A tryptophan on a β-strand marks the site studied here, on a DUF1579 domain-containing protein from a Calditrichota bacterium. Aromatic and aliphatic strand residues lie around it, bordered by largely polar loops. Every structure and outcome below reflects how a predictive model sees the interface, and none comes from an experiment.

Target sequence: MKNLLILLTLIPVFCFAQNKRLSIFDNLVGKTWVAEGVWQNGNPFKQEKTFEYSLDSTIVIANTLGFIDKTQTKFGKRNFGIRQYDKNSDSIRFWEFDVFGGLNTGTVLAEGKNLFYQYEYGGMQLTNMWEFVNDSIYNFKVGIRKNGRWAKLFLNTKFISSE

Starting minibinder, 93 residues: SEKLYKAVEKAVDLFKTVNEATDVAKEVAKENNFTPDQEEKLKIIVINAFGLGEFGGFGFDSDISLDDPEIKAMVEAYLAAVEKLIKEGKLKA

Predicted starting complex, target first:
Amino acid sequence: MKNLLILLTLIPVFCFAQNKRLSIFDNLVGKTWVAEGVWQNGNPFKQEKTFEYSLDSTIVIANTLGFIDKTQTKFGKRNFGIRQYDKNSDSIRFWEFDVFGGLNTGTVLAEGKNLFYQYEYGGMQLTNMWEFVNDSIYNFKVGIRKNGRWAKLFLNTKFISSE
Amino acid sequence: SEKLYKAVEKAVDLFKTVNEATDVAKEVAKENNFTPDQEEKLKIIVINAFGLGEFGGFGFDSDISLDDPEIKAMVEAYLAAVEKLIKEGKLKA
Repeated sequence: MKNLLILLTLIPVFCFAQNKRLSIFDNLVGKTWVAEGVWQNGNPFKQEKTFEYSLDSTIVIANTLGFIDKTQTKFGKRNFGIRQYDKNSDSIRFWEFDVFGGLNTGTVLAEGKNLFYQYEYGGMQLTNMWEFVNDSIYNFKVGIRKNGRWAKLFLNTKFISSE
Repeated sequence: SEKLYKAVEKAVDLFKTVNEATDVAKEVAKENNFTPDQEEKLKIIVINAFGLGEFGGFGFDSDISLDDPEIKAMVEAYLAAVEKLIKEGKLKA
């Protein structure tokens, strides 16, 4: 009787420990995030993102609307992404599929309330930073980040949520 | 240099992915004994000309000028390598 009760009380704690690894996404989930900006080369940046937990909070699904053509004249479904905690590497991994048949993969580091997506793109190590300002605003930066500082900064804008 | 950049844009349009476009840049750098800094600059130009989305679409205005003879030579080597792939039937124009 006592051994069965101890076993039953441990199951909920174990489930909470697994979900806590993705809790950095808690503020992102359930909101629509909108950004506009300009890349360093003058090209416009415009995106809408949503995040949701799926598969019993073992993954985060990200959907992105953005420019779907090189001339940046059409706006539509641009990206579909998955974030998942990988116990073997003790890291959050991500897979980001785009409308052009590309796949980018890497890791997400959580530091305080900030997220750092680290990935290779075209053979270059890049970082996308979501810098927490408040529950409705993140600064969003893309560039080459080395030793905790920006060696190059390609985009510097904000994601803002309504509601 | 605007004509040169437009030529790079046209060339990278032939690739399906950014990695395919920059793999050519890596081979050009290897064949021409580019320094790591030169290879990085060529890759930035190629990535910027590829110009796709949230995980790409970078600027190169700050430290890279297509009027620089060194940069121009690297870009011309890249365009020649793409043309060779077309002639060999490995890339469709």

The binder initially meets the target with three helices and the loop after helix 3. Every change is made to the binder, on the incumbent, meaning the best design so far.

## Trial 1: positions 50 and 55

F50→R/F55→G is predicted to bind more tightly and becomes the incumbent. In helix 3, R50 keeps the backbone hydrogen bond to target K70. Loop position 55 gives up its ring contacts with target F94, E96, Y119 and N128 for a backbone bond to target Y121. Glycine may let the loop settle more comfortably, though neither change is tested alone.

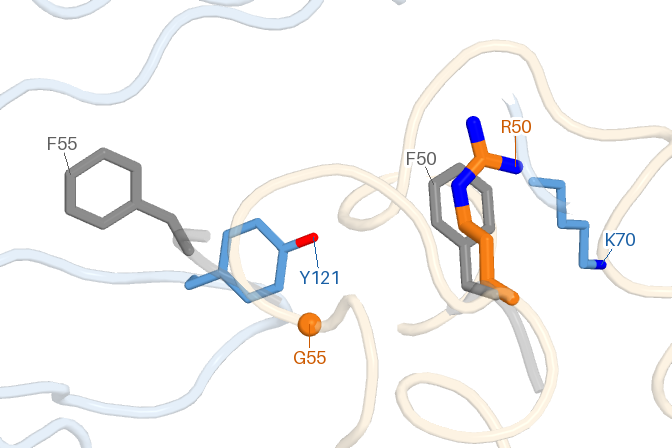
F55→G and F50→R near target K70 and Y121, with the old binder overlaid on the new pose, old side chains gray, new ones orange and target residues blue. Dashes in these pictures mark polar contacts in a single prediction; only those that persist from model to model count as bonds in the text.

## Trial 2: positions 23 and 61

D23→E/D61→S is less likely to bind, by the model, and is set aside. Position 23, in helix 2, has no lasting target contact in either form. Loop residue D61 loses its salt bridge to target K152, and serine only grazes target Q40. The lost charge pair may matter in this background.

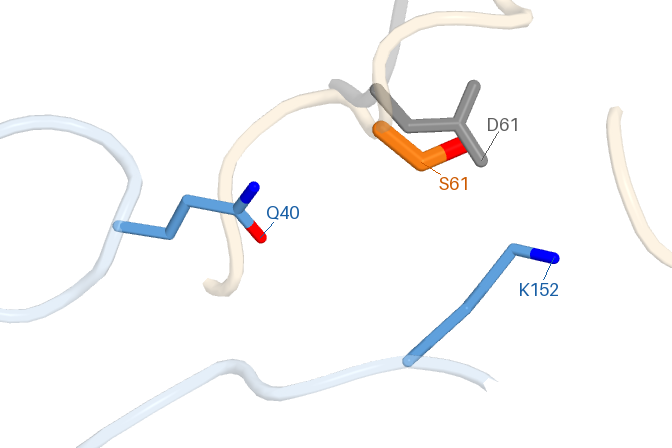
D61→S beside target Q40 and K152.

## Trial 3: helix 3 and the loop

With I47→Y/E54→W/F58→Y/F60→S, predicted binding is far weaker, so the incumbent stays. Beforehand, I47 rests against target G122 and M124, E54 against target Y119 and Y121, and F58 against target W39, L126 and F154, while F60 skims target Q40. The model cannot place the variant reliably, so no new contacts explain the result.

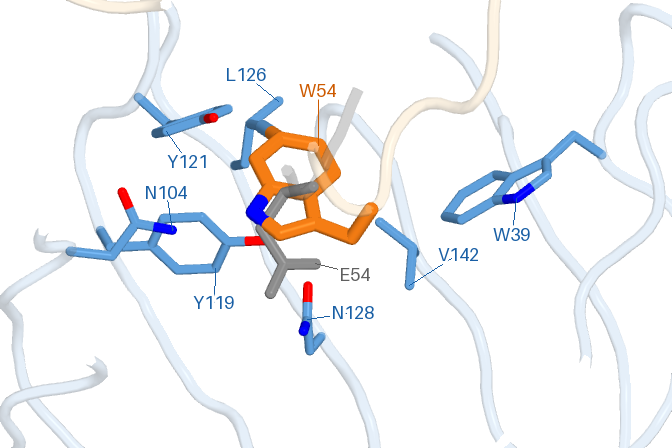
E54→W among target W39, Y119, Y121 and L126.

## Trial 4: positions 43, 50, 52 and 58

K43→I/R50→K/L52→E/F58→K is more likely to bind, by the model, and all four changes carry forward. I43 lays a nonpolar side chain against target M124, and K50 keeps the backbone bond to target K70 despite their like charges. E52 preserves leucine's contacts with target K70 and F100 and adds a salt bridge to that lysine, plausibly a better match for this basic edge. Position 58 gives up its aromatic contacts but bonds through its backbone to target N41 and N43.

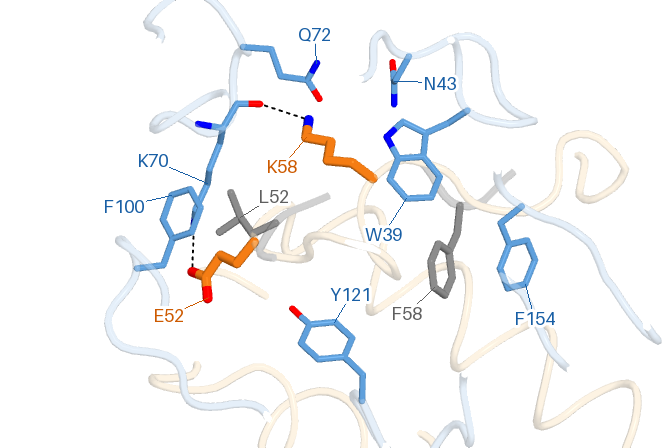
L52→E and F58→K with target W39, N43, K70 and F100.

## Trial 5: positions 44 and 61

I44→L/D61→E leaves predicted binding about level, and the incumbent holds. Position 44 moves from target M124 to target K152 and F154. D61 had paired with that lysine and touched that ring, whereas E61 only brushes target N41. The gains and losses may cancel.

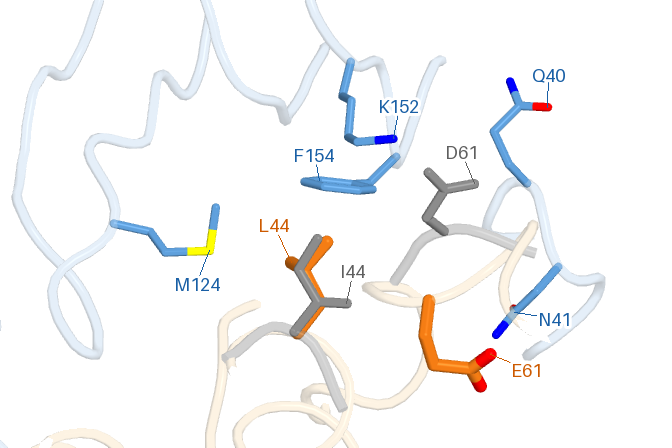
I44→L and D61→E near target N41, M124, K152 and F154.

## Trial 6: positions 44, 50, 54 and 58

I44→T/K50→R/E54→Q/K58→D is predicted to bind more weakly and is dropped. The binder repositions, and Q54 exchanges a hydrogen bond to target Q47 for one to target R78. R50 and D58 lose backbone bonds to target K70 and N43, respectively. The polar T44 and its neighbour I43 both leave target M124, and E52 loses its salt bridge, either of which could contribute.

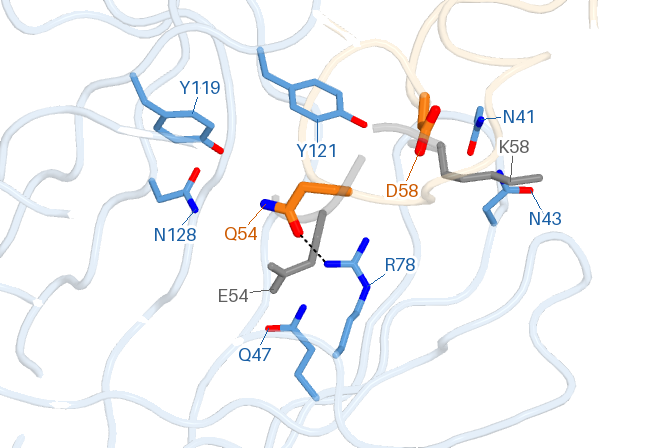
E54→Q and K58→D with target N41, N43, Q47 and R78.

## Trial 7: positions 48, 52, 53 and 61

By the model, N48→D/E52→F/G53→A/D61→N is much less likely to bind, and it is not kept. Position 48 stays marginal beside target N41. F52 leaves target K70 and F100 for target Y121, and both it and A53 lose backbone bonds to target R78. N61 cannot keep the salt bridge to target K152. The new ring contact apparently fails to repay these polar losses.

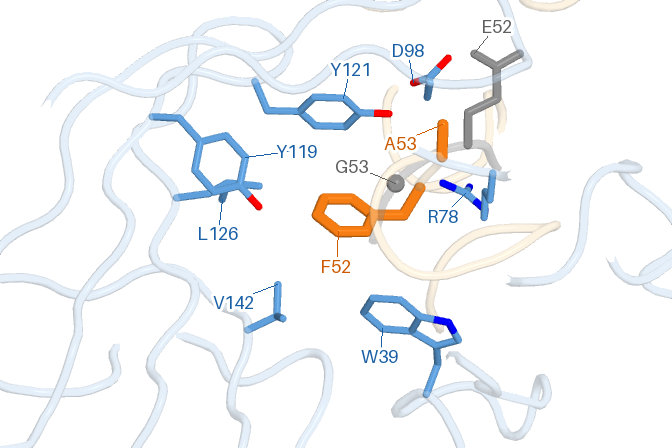
E52→F and G53→A near target R78 and Y121, with the old binder overlaid.

## Trial 8: positions 53 and 56

G53→D/G56→I weakens predicted binding, leaving the incumbent in place. Where G56 had no steady partner, I56 reaches target Y121, M124, L126 and F154. However, D53 loses glycine's backbone bonds to target R78 and Y121, and the binder moves, taking I43 and I44 off target M124. Covering the hydrophobic patch this way seems to cost more than it gains.

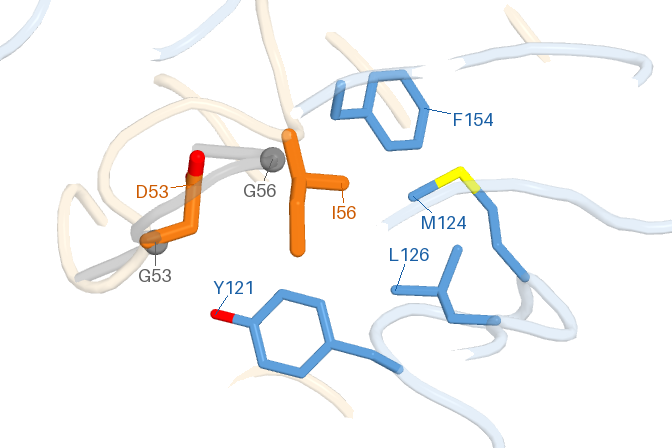
G56→I and G53→D with target Y121, M124, L126 and F154, old and new binders superposed.

## Trial 9: positions 26 and 51

K26→D/G51→K is predicted to bind far more weakly and is discarded. In helix 2, position 26 loses only faint contacts. G51 lay lightly against target K70 and F100, but K51 reaches target Y121 and L126 in a rearranged complex. That nonpolar surface probably suits a charge poorly, and neighbouring K50 and E52 lose their backbone bonds.

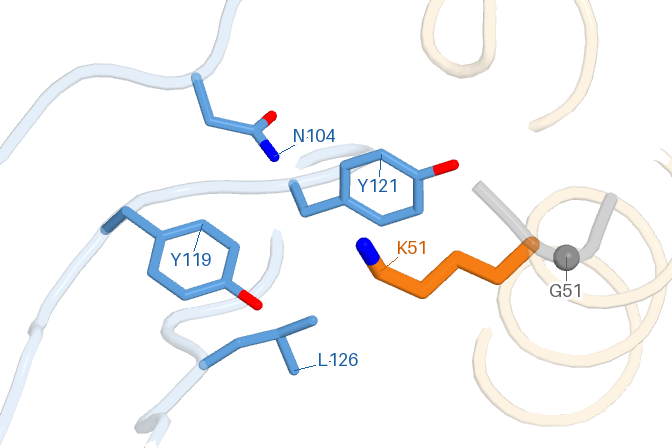
G51→K near target Y121 and L126, with the old binder overlaid.

## Trial 10: positions 22 and 52

T22→V/E52→A makes binding much less likely, by the model, so the incumbent stands. In helix 2, valine still touches target G122 but lacks the hydroxyl to bond with its backbone. A52 surrenders the salt bridge to target K70 and the contact with target F100. The binder shifts, and positions 50, 52 and 53 lose their backbone bonds, suggesting that glutamate helps position this stretch.

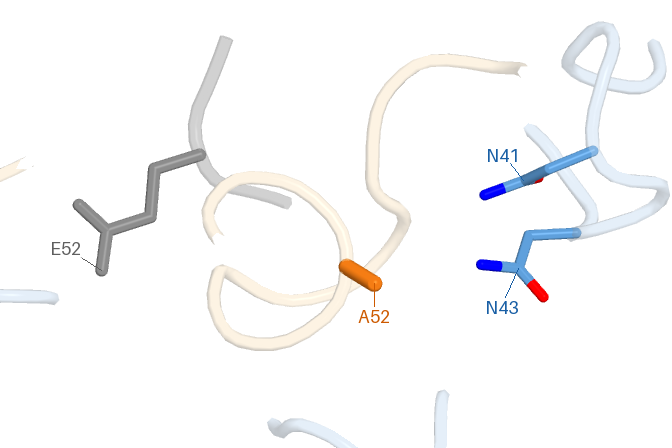
E52→A beside target N41 and N43, old and new binders superposed.

## Trial 11: position 44 and three glycines

For I44→W/G55→I/G56→L/G59→L, the prediction is much weaker binding, and nothing carries forward. W44 keeps target M124 and adds target F154, while I55 presses closer to target W39. The two leucines find little to hold, and E52 separates from target K70. Replacing three glycines may deny the loop a shape it needs.

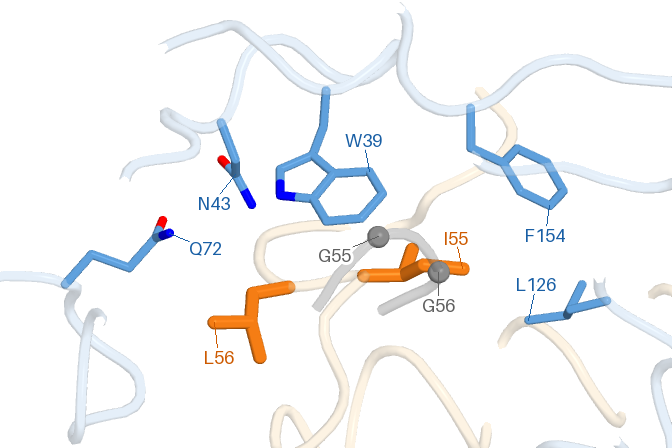
G56→L and G55→I near target W39, N43 and Q72, with the old binder overlaid.

## Trial 12: positions 48, 50, 59 and 62

N48→D/K50→D/G59→R/S62→D is far less likely to bind, by the model, and is set aside. In an altered pose, D48, D50 and R59 form hydrogen bonds to target N41, Y121 and Q40, respectively. Position 62 leaves target Q40 and N41, and E52 loses target K70 and R78. The scattered new bonds seem a poor substitute.

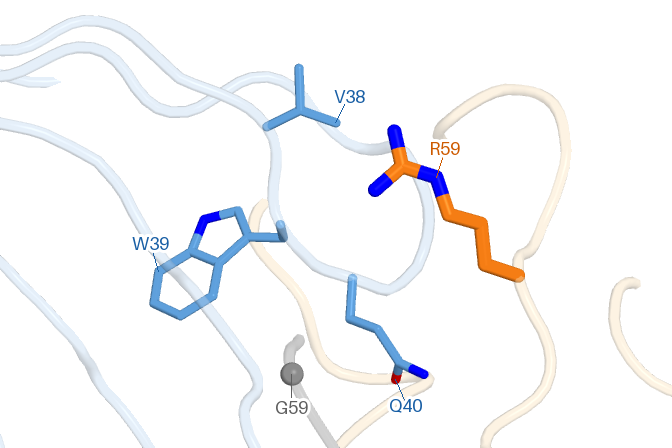
G59→R beside target V38, W39 and Q40, old and new binders superposed.

## Trial 13: positions 50, 52, 54 and 60

K50→M/E52→A/E54→G/F60→Y is predicted to bind much more weakly, and the incumbent remains. M50 and A52 lose their bonds to target K70, G54 loses the bond to target Q47, and Y60 leaves target F154. The binder moves, and G53 sheds its backbone bonds too. This echoes the earlier alanine at 52, although neither trial isolates it.

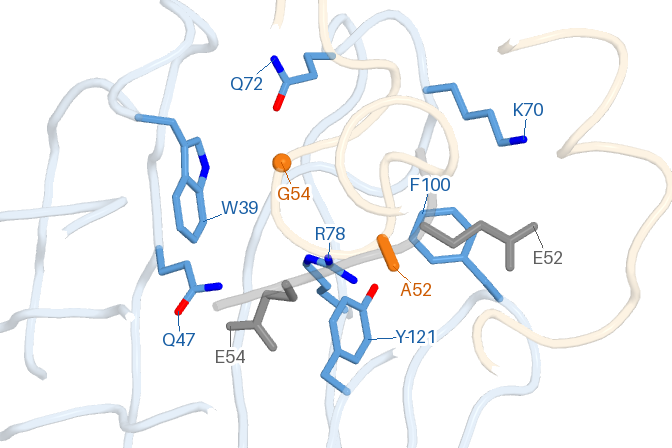
E52→A and E54→G with target Q47, K70, R78 and F100.

## Trial 14: positions 13 and 53

With D13→G/G53→P, the model finds binding far less likely, and the pair is dropped. Helix 1 loses its salt bridge to target K70. P53 rests against target Y121, but glycine's backbone bonds to target R78 and Y121 disappear. Proline lacks an amide hydrogen and restricts the backbone, which may explain why K50 and E52 also lose contacts.

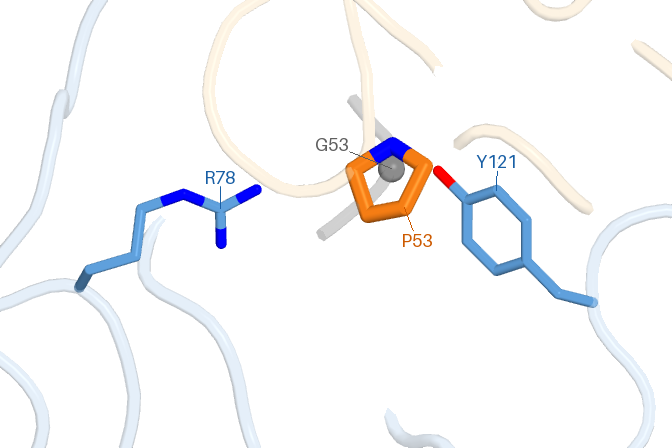
G53→P beside target R78 and Y121.

## Trial 15: positions 40, 51, 56 and 60

E40→Q/G51→Y/G56→W/F60→H is predicted to bind more weakly and is not retained. Q40 settles against target I144, Y51 reaches target D69, K70 and F100, and W56 covers target W39, M124, L126 and F154, all from previously underused positions. Meanwhile H60 leaves target F154, and K50 and E52 lose contacts with target K70. The added rings may displace useful parts of the loop.

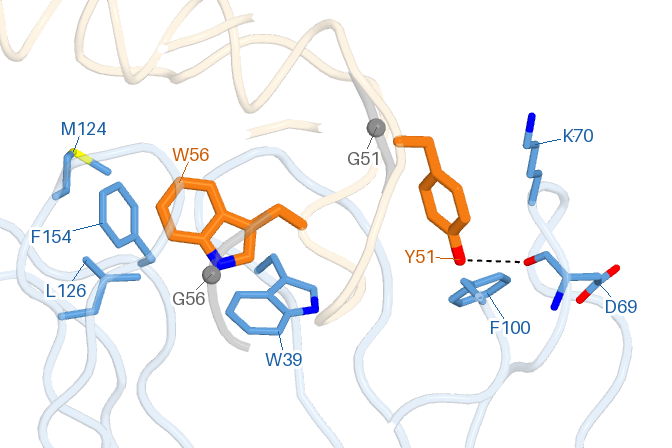
G56→W and G51→Y among target W39, K70, F100 and F154, with the old binder overlaid.

## Trial 16: positions 13 and 54

D13→T/E54→L is predicted to bind more tightly and takes over as incumbent. T13 gives up the salt bridge to target K70. Position 54 trades its hydrogen bond to target Q47 for a seat among target W39, Y121, L126 and F154. The backbone of G55 now bonds to target N41 and N43, and that of G56 to target Q72. Burying leucine is a plausible explanation, though the changes are not separated.

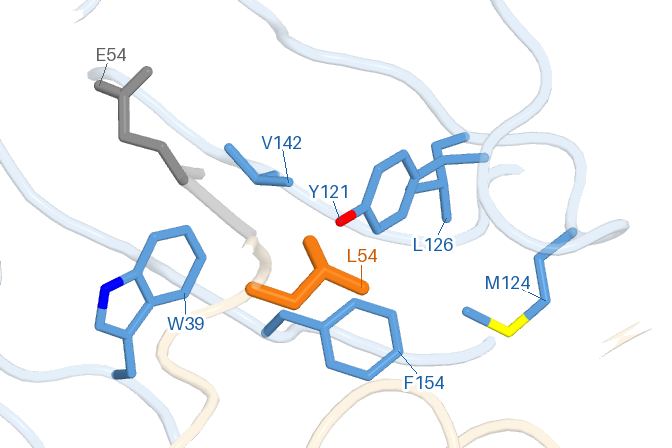
E54→L among target W39, Y121, L126 and F154, old and new binders superposed.

## Trial 17: positions 43 and 61

By the model, I43→F/D61→S is more likely to bind, and both changes are kept. F43 extends isoleucine's contact with target M124 to target G123, while I47 gains target G122. A flat ring may suit this glycine-rich turn. S61 again forfeits the salt bridge to target K152, so that pairing appears dispensable here, despite trial 2.

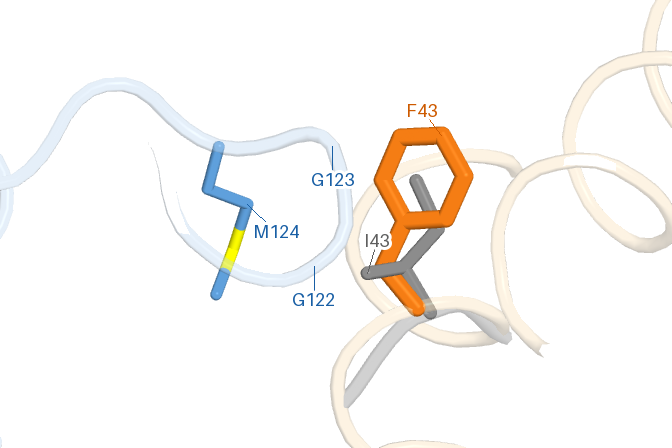
I43→F against target G122, G123 and M124.

## Trial 18: positions 43 and 55

F43→W/G55→A is predicted to bind far more weakly, and the incumbent stays. W43 spreads over target Y121, G122, M124 and L126. A55 meets target W39, Q47 and V142 but loses glycine's backbone bonds to target N41 and N43. As the binder shifts, I44, I47 and G56 lose contacts, suggesting that one or both new side chains are too large for the previous fit.

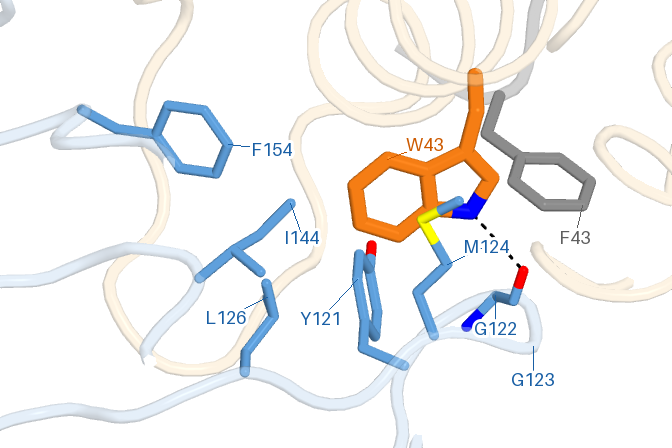
F43→W with target Y121, G122, M124 and L126.

## The resulting design

The best design comes from trial 17. It carries D13→T/K43→F/F50→K/L52→E/E54→L/F55→G/F58→K/D61→S, has a confidently modelled interface, and is predicted to bind far more tightly than the start.

Final sequence: SEKLYKAVEKAVTLFKTVNEATDVAKEVAKENNFTPDQEEKLFIIVINAKGEGLGGGKGFSSDISLDDPEIKAMVEAYLAAVEKLIKEGKLKA

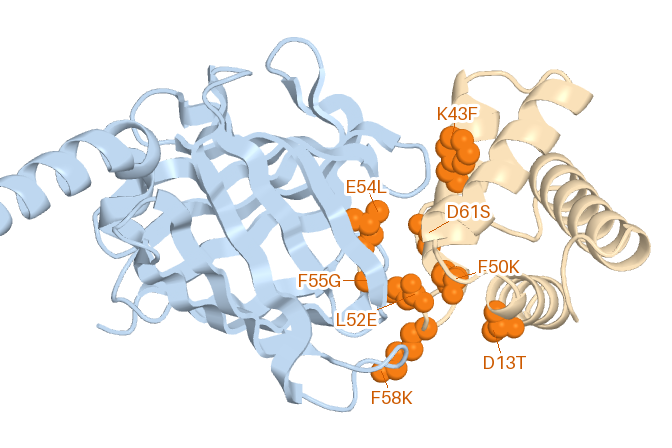
The final complex, with the target pale blue, the binder pale orange and side chains that differ from the start as orange spheres.

## What this target wants

Because the changes come in groups, preferences at single positions are inferences. In the binder's loop, the predictions favor glutamate at 52, paired with target K70 and lying against target F100, and leucine at 54, nestled among target W39, Y121, L126 and F154. They favor glycine at 53, 55 and 56, where the backbone itself bonds to the target.

In helix 3, they favor nonpolar F43, I44 and I47 over the target stretch from Y121 to M124, with leucine apparently tolerated at 44. Binder V18, N19 and T22 support this contact from helix 2, while salt bridges from 13 and 61 appear optional.

The predictions disfavor designs that remove the acid at 52, replace the glycines at 51, 53, 55, 56 or 59, or add bulk that dislodges existing contacts. What they favor overall is a covered hydrophobic patch with the surrounding charge pairing and backbone bonds largely intact.